User: The target is the plasmid stabilization system protein from Candidatus Gottesmanbacteria.

Target sequence: MFRIVLRNNAKKFLQKLSRDQYLRFSTALHKLSVDPTGGDVKKLRGDLPGAYRLRVGKWRVLFIRKDDERCIDIITIEKRGDIY

Starting nanobody, numbered sequentially: DVQLVESGGGLVNPGGSLRLSCAASGRTFSVSPFGWFRQAPGKEREFVVAIDFVDNTHDAVSLEGRFTISRDNAKNTVYLQINSLRPEDTAVYYCASQKPFSVGPLDYEENYAYWGQGTLVTVSS

The predicted pose of the binder on its target:
């Protein structure tokens, strides 16, 4: 199981959710921790090595996957279609 | 497969402060809810304060905000800060954890899967 680390912006997003959406994201993050390639996951292109996004409804979860540490670092959660 | 070990209990004067620590094992610390419970002599164990895996907190209203939970993900440690100590705070304090990614009520003892052995806090009269 990969260790999940929530960065401050991701944590703030999750703190504001309705209970239904909190459960939805909790389930999605749990599944990601078990299999980081499962779900709607794509590798991001750019300067940041190991960067991926997971789609959850109209949102995307941006994360770094550190295989050597077996760690997933959740950077932020944002609406799909947002630039950056 | 989570082990929890409390420390920091002891004898304290009324009006004083104390910080308890709960060291947790495993790789799921940062996504697990944690709670503190206490059991005074001859009483049922009661909820004190808890923190969910996104750091929202919930405390027992009857304790008047004297109890604050925090966590340090780098040290895999949960803390309980107890202020304005009273003789009625004398109890064994337990650290407990829910399964990773749990979203249920934080004050419901049945939702906690892992428990420490407890640490005794005695407030002199």
């Amino acid at each position: 199981m990969f260790r999940i680390v929530l960065r401050n912006n991701a944590k703030k997003f999750l703190q504001k959710l309705s209970r239904d959406q909190y459960l939805r994201f909790s389930t999605a993050l749990h599944k990601l921790s078990v299999d980081p390639t499962g779900g709607d996951v794509k590798k991001l292109r750019g300067d940041l090595p190991g960067a991926y996004r997971l789609r959850v409804g109209k949102w995307r979860v941006l994360f770094i996957r550190k295989d050597d540490e077996r760690c997933i670092d959740i950077i932020t959660i944002e609406k799909r279609g947002d630039i950056y | 497969d989570v082990q929890l070990v409390e420390s920091g209990g002891g004898l304290v004067n009324p009006g004083g402060s104390l910080r308890l620590s709960c060291a947790a094992s495993g790789r799921t610390f940062s996504v697990s809810p944690f709670g503190w419970f206490r059991q005074a002599p001859g009483k049922e164990r009661e909820f004190v304060v808890a923190i969910d895996f996104v750091d929202n907190t919930h405390d027992a209203v009857s304790l008047e905000g004297r109890f604050t939970i925090s966590r340090d993900n780098a040290k895999n440690t949960v803390y309980l800060q107890i202020n304005s100590l009273r003789p009625e705070d004398t109890a064994v304090y337990y650290c407990a954890s829910q399964k990773p990614f749990s979203v249920g009520p934080l004050d419901y003892e049945e939702n906690y899967a892992y428990w420490g052995q407890g640490t005794l806090v005695t407030v002199s009269s």

All structures and outcomes here come from computation rather than measurement.

Does V103→W in the binder's CDR3 compromise binding?

Reply: Yes, predicted binding drops sharply. V103 rests against the target's helical Y22 and L23, while the mutant has no reliable pose. Tryptophan may be too bulky here.

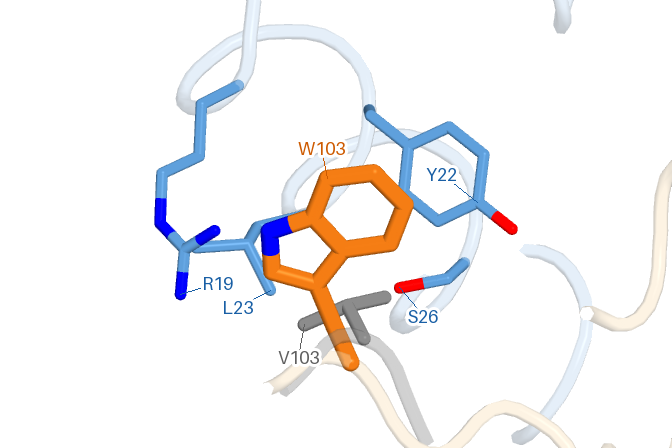
V103→W near target R19, Y22, L23 and S26, with the old side chain gray, the new one orange and target residues blue. These views use one predicted model apiece and draw its polar contacts as dashes; some don't hold up in repeat predictions, and the text doesn't count them.

User: Does the V103→Q mutant bind more tightly than the parent sequence?

Reply: No, predicted binding is weaker, and placement is again uncertain. A polar amide probably suits the target's Y22 and L23 less well than compact, hydrophobic valine.

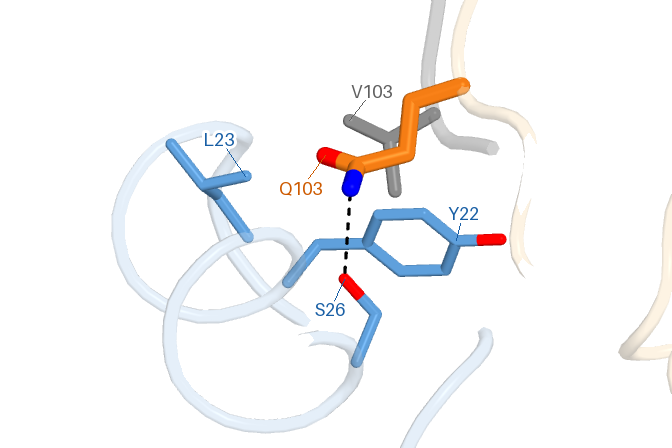
V103→Q near target Y22, L23 and S26.

User: Do S32→T in CDR1 and P105→R in CDR3 improve or worsen binding?

Reply: They improve predicted binding, and both enter the parent sequence. Neither original residue contacts the target steadily, nor does T32, and R105 only grazes target R19. The binder's N56 gains a hydrogen bond to the backbone of target Q15, which may help, but neither edit can be credited alone.

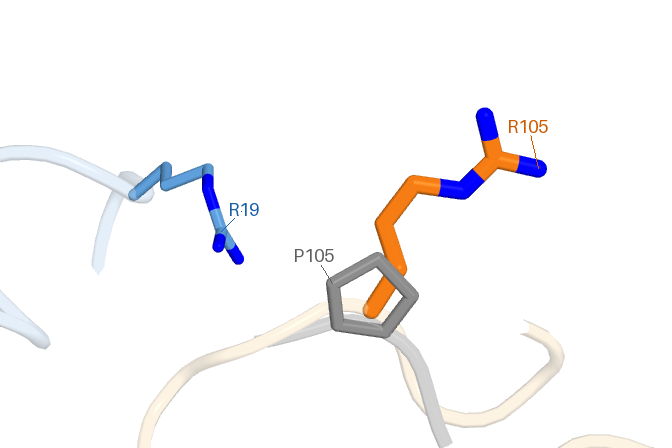
P105→R near target R19.

User: Can D55→F in CDR2 out-bind this parent sequence?

Reply: No, it is predicted to fall far short. D55 lies against the target's K11 and forms a salt bridge with it. Phenylalanine cannot pair with that charge, which may be why the mutant has no convincing pose.

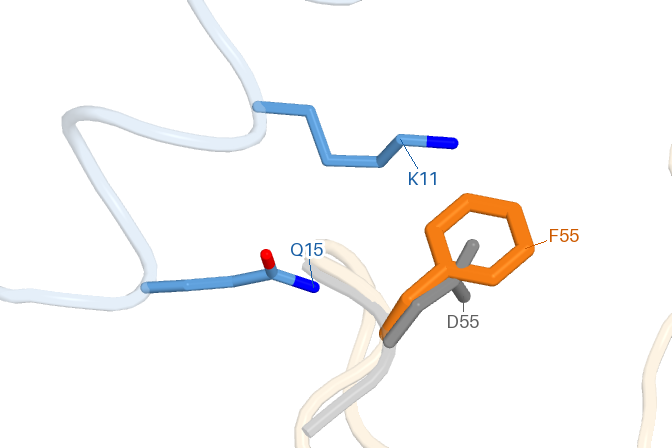
D55→F near target K11 and Q15.

User: Does V54→T, next door, compromise binding?

Reply: Yes, severely in the prediction. V54 nestles among target L14, Q15 and Y22. Threonine keeps the backbone hydrogen bond to Q15 but no longer packs against that residue. Since the shapes are so similar, the likely cost is a hydroxyl in a hydrophobic spot.

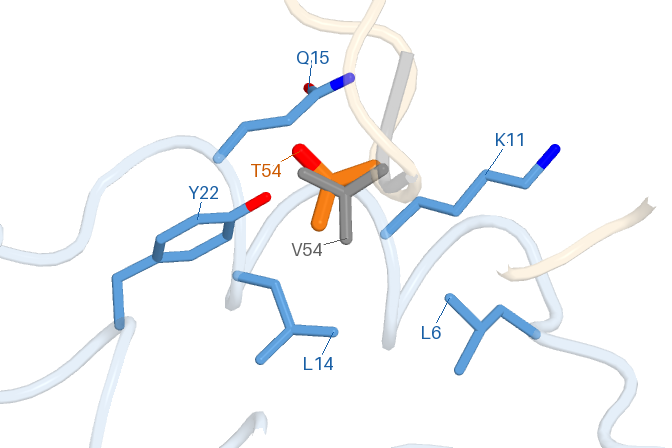
V54→T near target L14, Q15 and Y22.

User: Does D52→W, also in CDR2, give tighter binding?

Reply: No, modelled binding is much weaker. D52 hydrogen-bonds to target Y22, and the mutant cannot be placed reliably. Tryptophan removes the carboxylate and may crowd the loop.

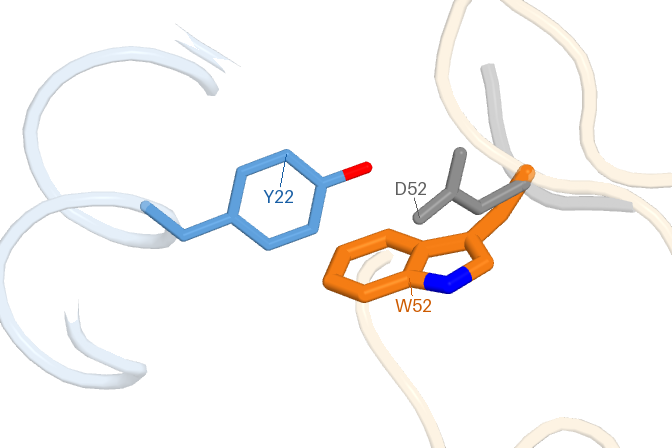
D52→W laid onto the parent's pose, near target Y22.

User: Do S30→Y in CDR1 and V54→D help or hurt?

Reply: They hurt predicted binding badly, leaving no dependable pose. The binder's S30 hydrogen-bonds to the backbone of I4 in a target strand, where tyrosine may not fit. Aspartate puts a charge beside target L14 and Y22. Either edit could be responsible.

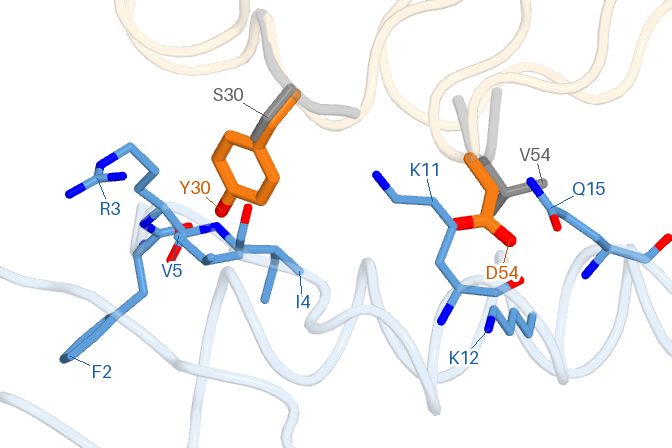
S30→Y and V54→D laid onto the parent's pose, near target R3, I4, K11 and Q15.

User: Can G104→D in CDR3 out-bind the parent sequence?

Reply: Yes, it is predicted to, and D104 is kept. Glycine brushes target R19, whereas aspartate has no steady contact. Loop shape or longer-range attraction might contribute, but the contacts don't explain the gain.

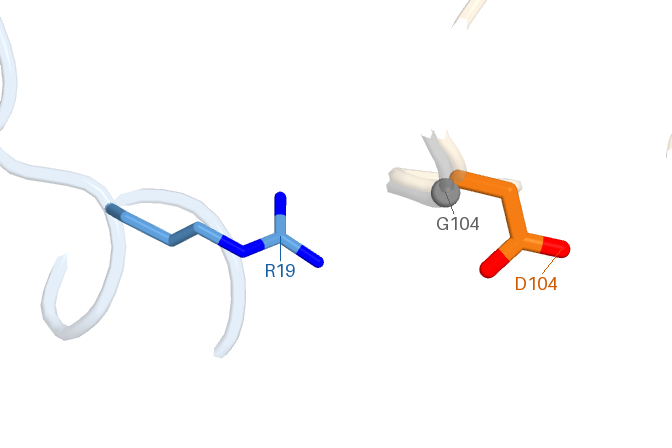
G104→D near target R19.

User: Do V31→H in CDR1 and F101→Y in CDR3 compromise binding?

Reply: Yes, the predicted loss is large, and the pose becomes uncertain. V31 touches target I4, while F101 lies against target I4, L29 and H30 and hydrogen-bonds through its backbone to S26. Both edits bring polarity and bulk to a largely hydrophobic patch, and their effects cannot be separated.

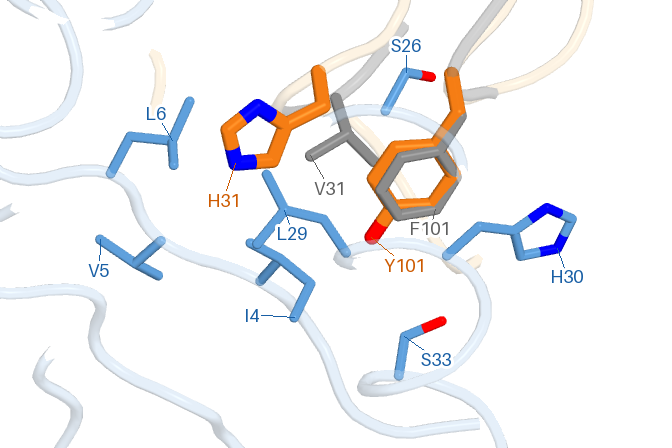
V31→H and F101→Y laid onto the parent's pose, near target I4, S26, L29 and H30.

User: Does the E109→P mutant, in CDR3, bind more tightly?

Reply: No, computed binding is weaker. Neither residue contacts the target steadily, but the binder's F53 loses its contact with target L6. Proline restricts the backbone, so it may shift the loops indirectly.

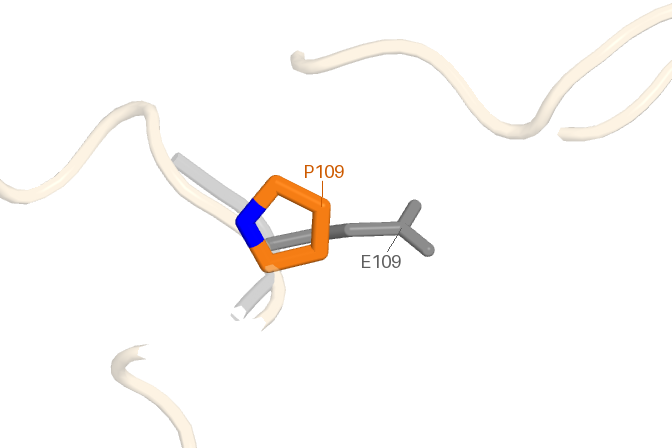
E109→P, with no target residue close enough to draw.

User: Do R27→G in CDR1 and F53→Y in CDR2 improve or worsen binding?

Reply: They worsen it in the model. R27, despite sitting near the target's like-charged R3, hydrogen-bonds to the backbone of target E69 and R70, and glycine loses those bonds. Y53 keeps phenylalanine's contacts with target L6, Y22 and S26 and adds a hydrogen bond to S26, but the binder's F101 loses its own bond there. Either edit could account for the decline.

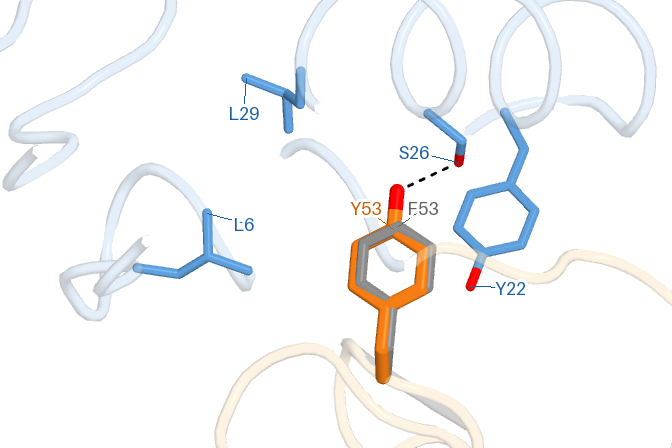
F53→Y near target L6, Y22, S26 and L29.

User: Can V54→K with F101→D out-bind the parent sequence?

Reply: No, it falls far short in the prediction, with no trustworthy pose. Charges replace both the valine beside target L14 and Y22 and the ring beside target I4 and L29. Burying them is probably costly, though the share of each is unknown.

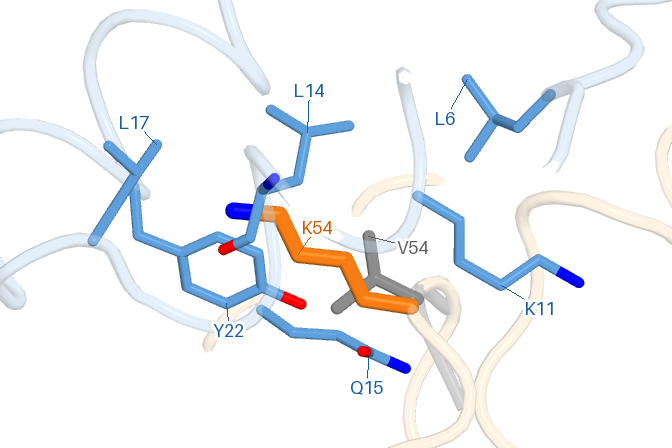
V54→K laid onto the parent's pose, near target L14, Q15 and Y22.

User: Do V31→T and F53→W compromise binding?

Reply: No, predicted binding roughly matches the parent sequence, which stays unchanged. T31 touches target I4 as valine does. W53 retains target L6, Y22 and S26, reaches L14 and L29, and hydrogen-bonds to Y22. The binder's F101 also picks up target S33. Threonine's polarity might offset these gains, or they may be worth little.

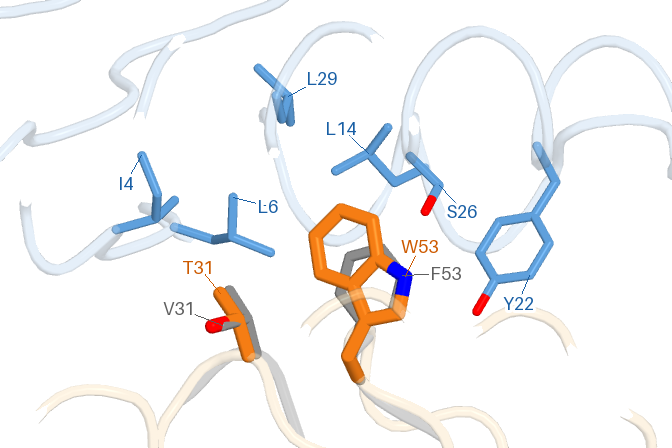
V31→T and F53→W near target I4, L6, L14, Y22, S26 and L29.

User: Does F53→W with F34→M in CDR1 and K99→L in CDR3 bind more tightly?

Reply: Yes, predicted binding is tighter, and all three are carried forward. W53 again spreads beyond phenylalanine's contacts and hydrogen-bonds to target Y22, now touching F25 too. The binder's T28 regains contact with target M1, and its D52 regains the bond to Y22. Positions 34 and 99 have no steady contact before or after. Better filling by tryptophan is plausible, but its contribution is not isolated.

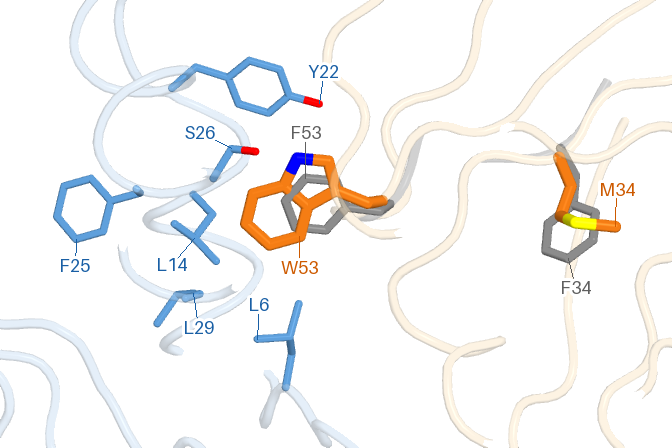
F53→W and F34→M, with target L6, L14, Y22, F25, S26 and L29.

User: Do H58→K in CDR2 and A113→P in CDR3 help or hurt?

Reply: Neither; the pair looks neutral in the prediction and is not kept. This fits two positions that make no steady target contact in either form.

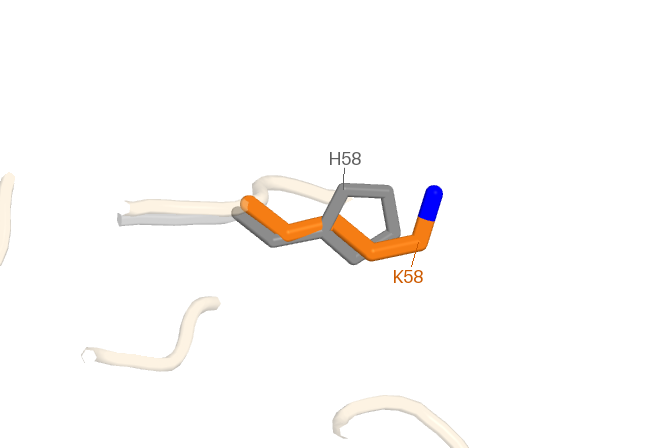
H58→K, with no target residue close enough to draw.

User: Can W53→S out-bind the parent sequence?

Reply: No, it is expected to fall far short. W53 spans target L6, L14, Y22, F25, S26 and L29, and the mutant has no reliable placement. Tiny, polar serine probably leaves that hydrophobic pocket empty.

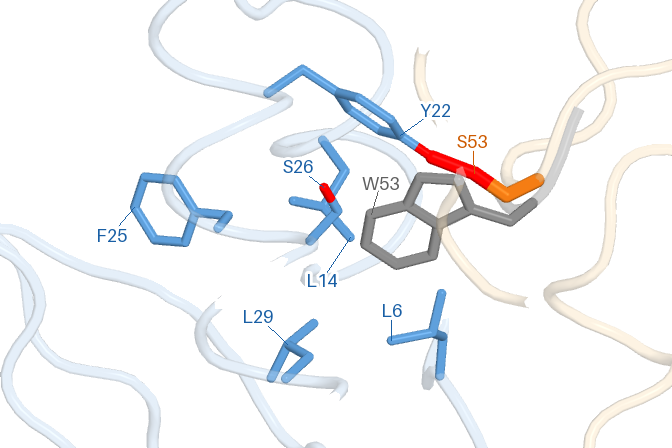
W53→S near target L6, L14, Y22, F25, S26 and L29.

User: Do Y108→R and A113→P, both in CDR3, compromise binding?

Reply: No, they are a predicted improvement, and both are kept. Neither position contacts the target steadily before or after, so the contacts offer no explanation. The earlier neutral pair containing A113→P hints that R108 matters, but neither edit appears alone.

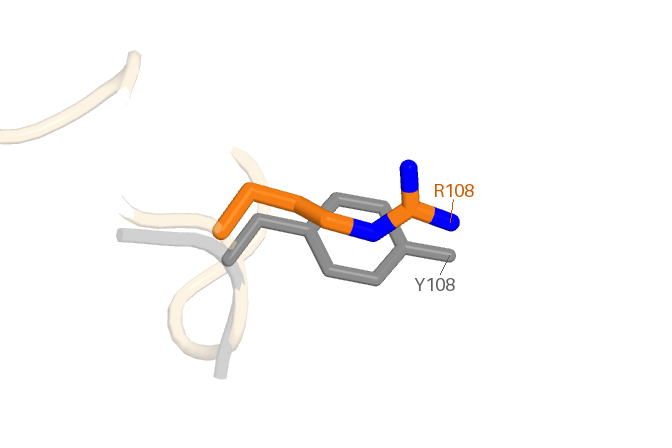
Y108→R, with no target residue close enough to draw.

User: Which design is best overall?

Reply: That last mutant, which carries S32→T, F34→M, F53→W, K99→L, G104→D, P105→R, Y108→R and A113→P. It is predicted to bind far better than the start, with a confidently modelled interface.

Final sequence: DVQLVESGGGLVNPGGSLRLSCAASGRTFSVTPMGWFRQAPGKEREFVVAIDWVDNTHDAVSLEGRFTISRDNAKNTVYLQINSLRPEDTAVYYCASQLPFSVDRLDREENYPYWGQGTLVTVSS

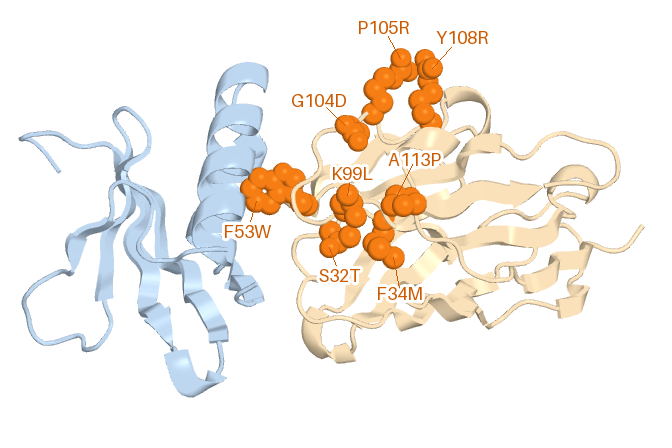
The final complex, with the target pale blue, the binder pale orange and side chains that differ from the start as orange spheres.

User: What does this target want from a binder?

Reply: The predictions favor a hydrophobic core with polar partners around it. Binder position 53 suits a large aromatic, with tryptophan reaching furthest across the pocket around target L6, Y22 and L29. Compact valines suit position 54, against target L14 and Y22, and position 103, against target Y22 and L23. The binder's V31 and F101 cover target I4, with F101 extending to L29 and H30, though both are only changed alongside other edits.

Around that core, the predictions favor keeping the binder's D55 for target K11 and its D52 for target Y22. The binder's R27, S30 and N56 supply hydrogen bonds to the target's backbone.

They disfavor polar side chains at 54, glutamine or tryptophan at 103, serine at 53, bulky aromatics in place of D52 or D55, and proline at 109. Several predicted gains come from loop positions with little or no target contact, so those are worth varying while the core is preserved.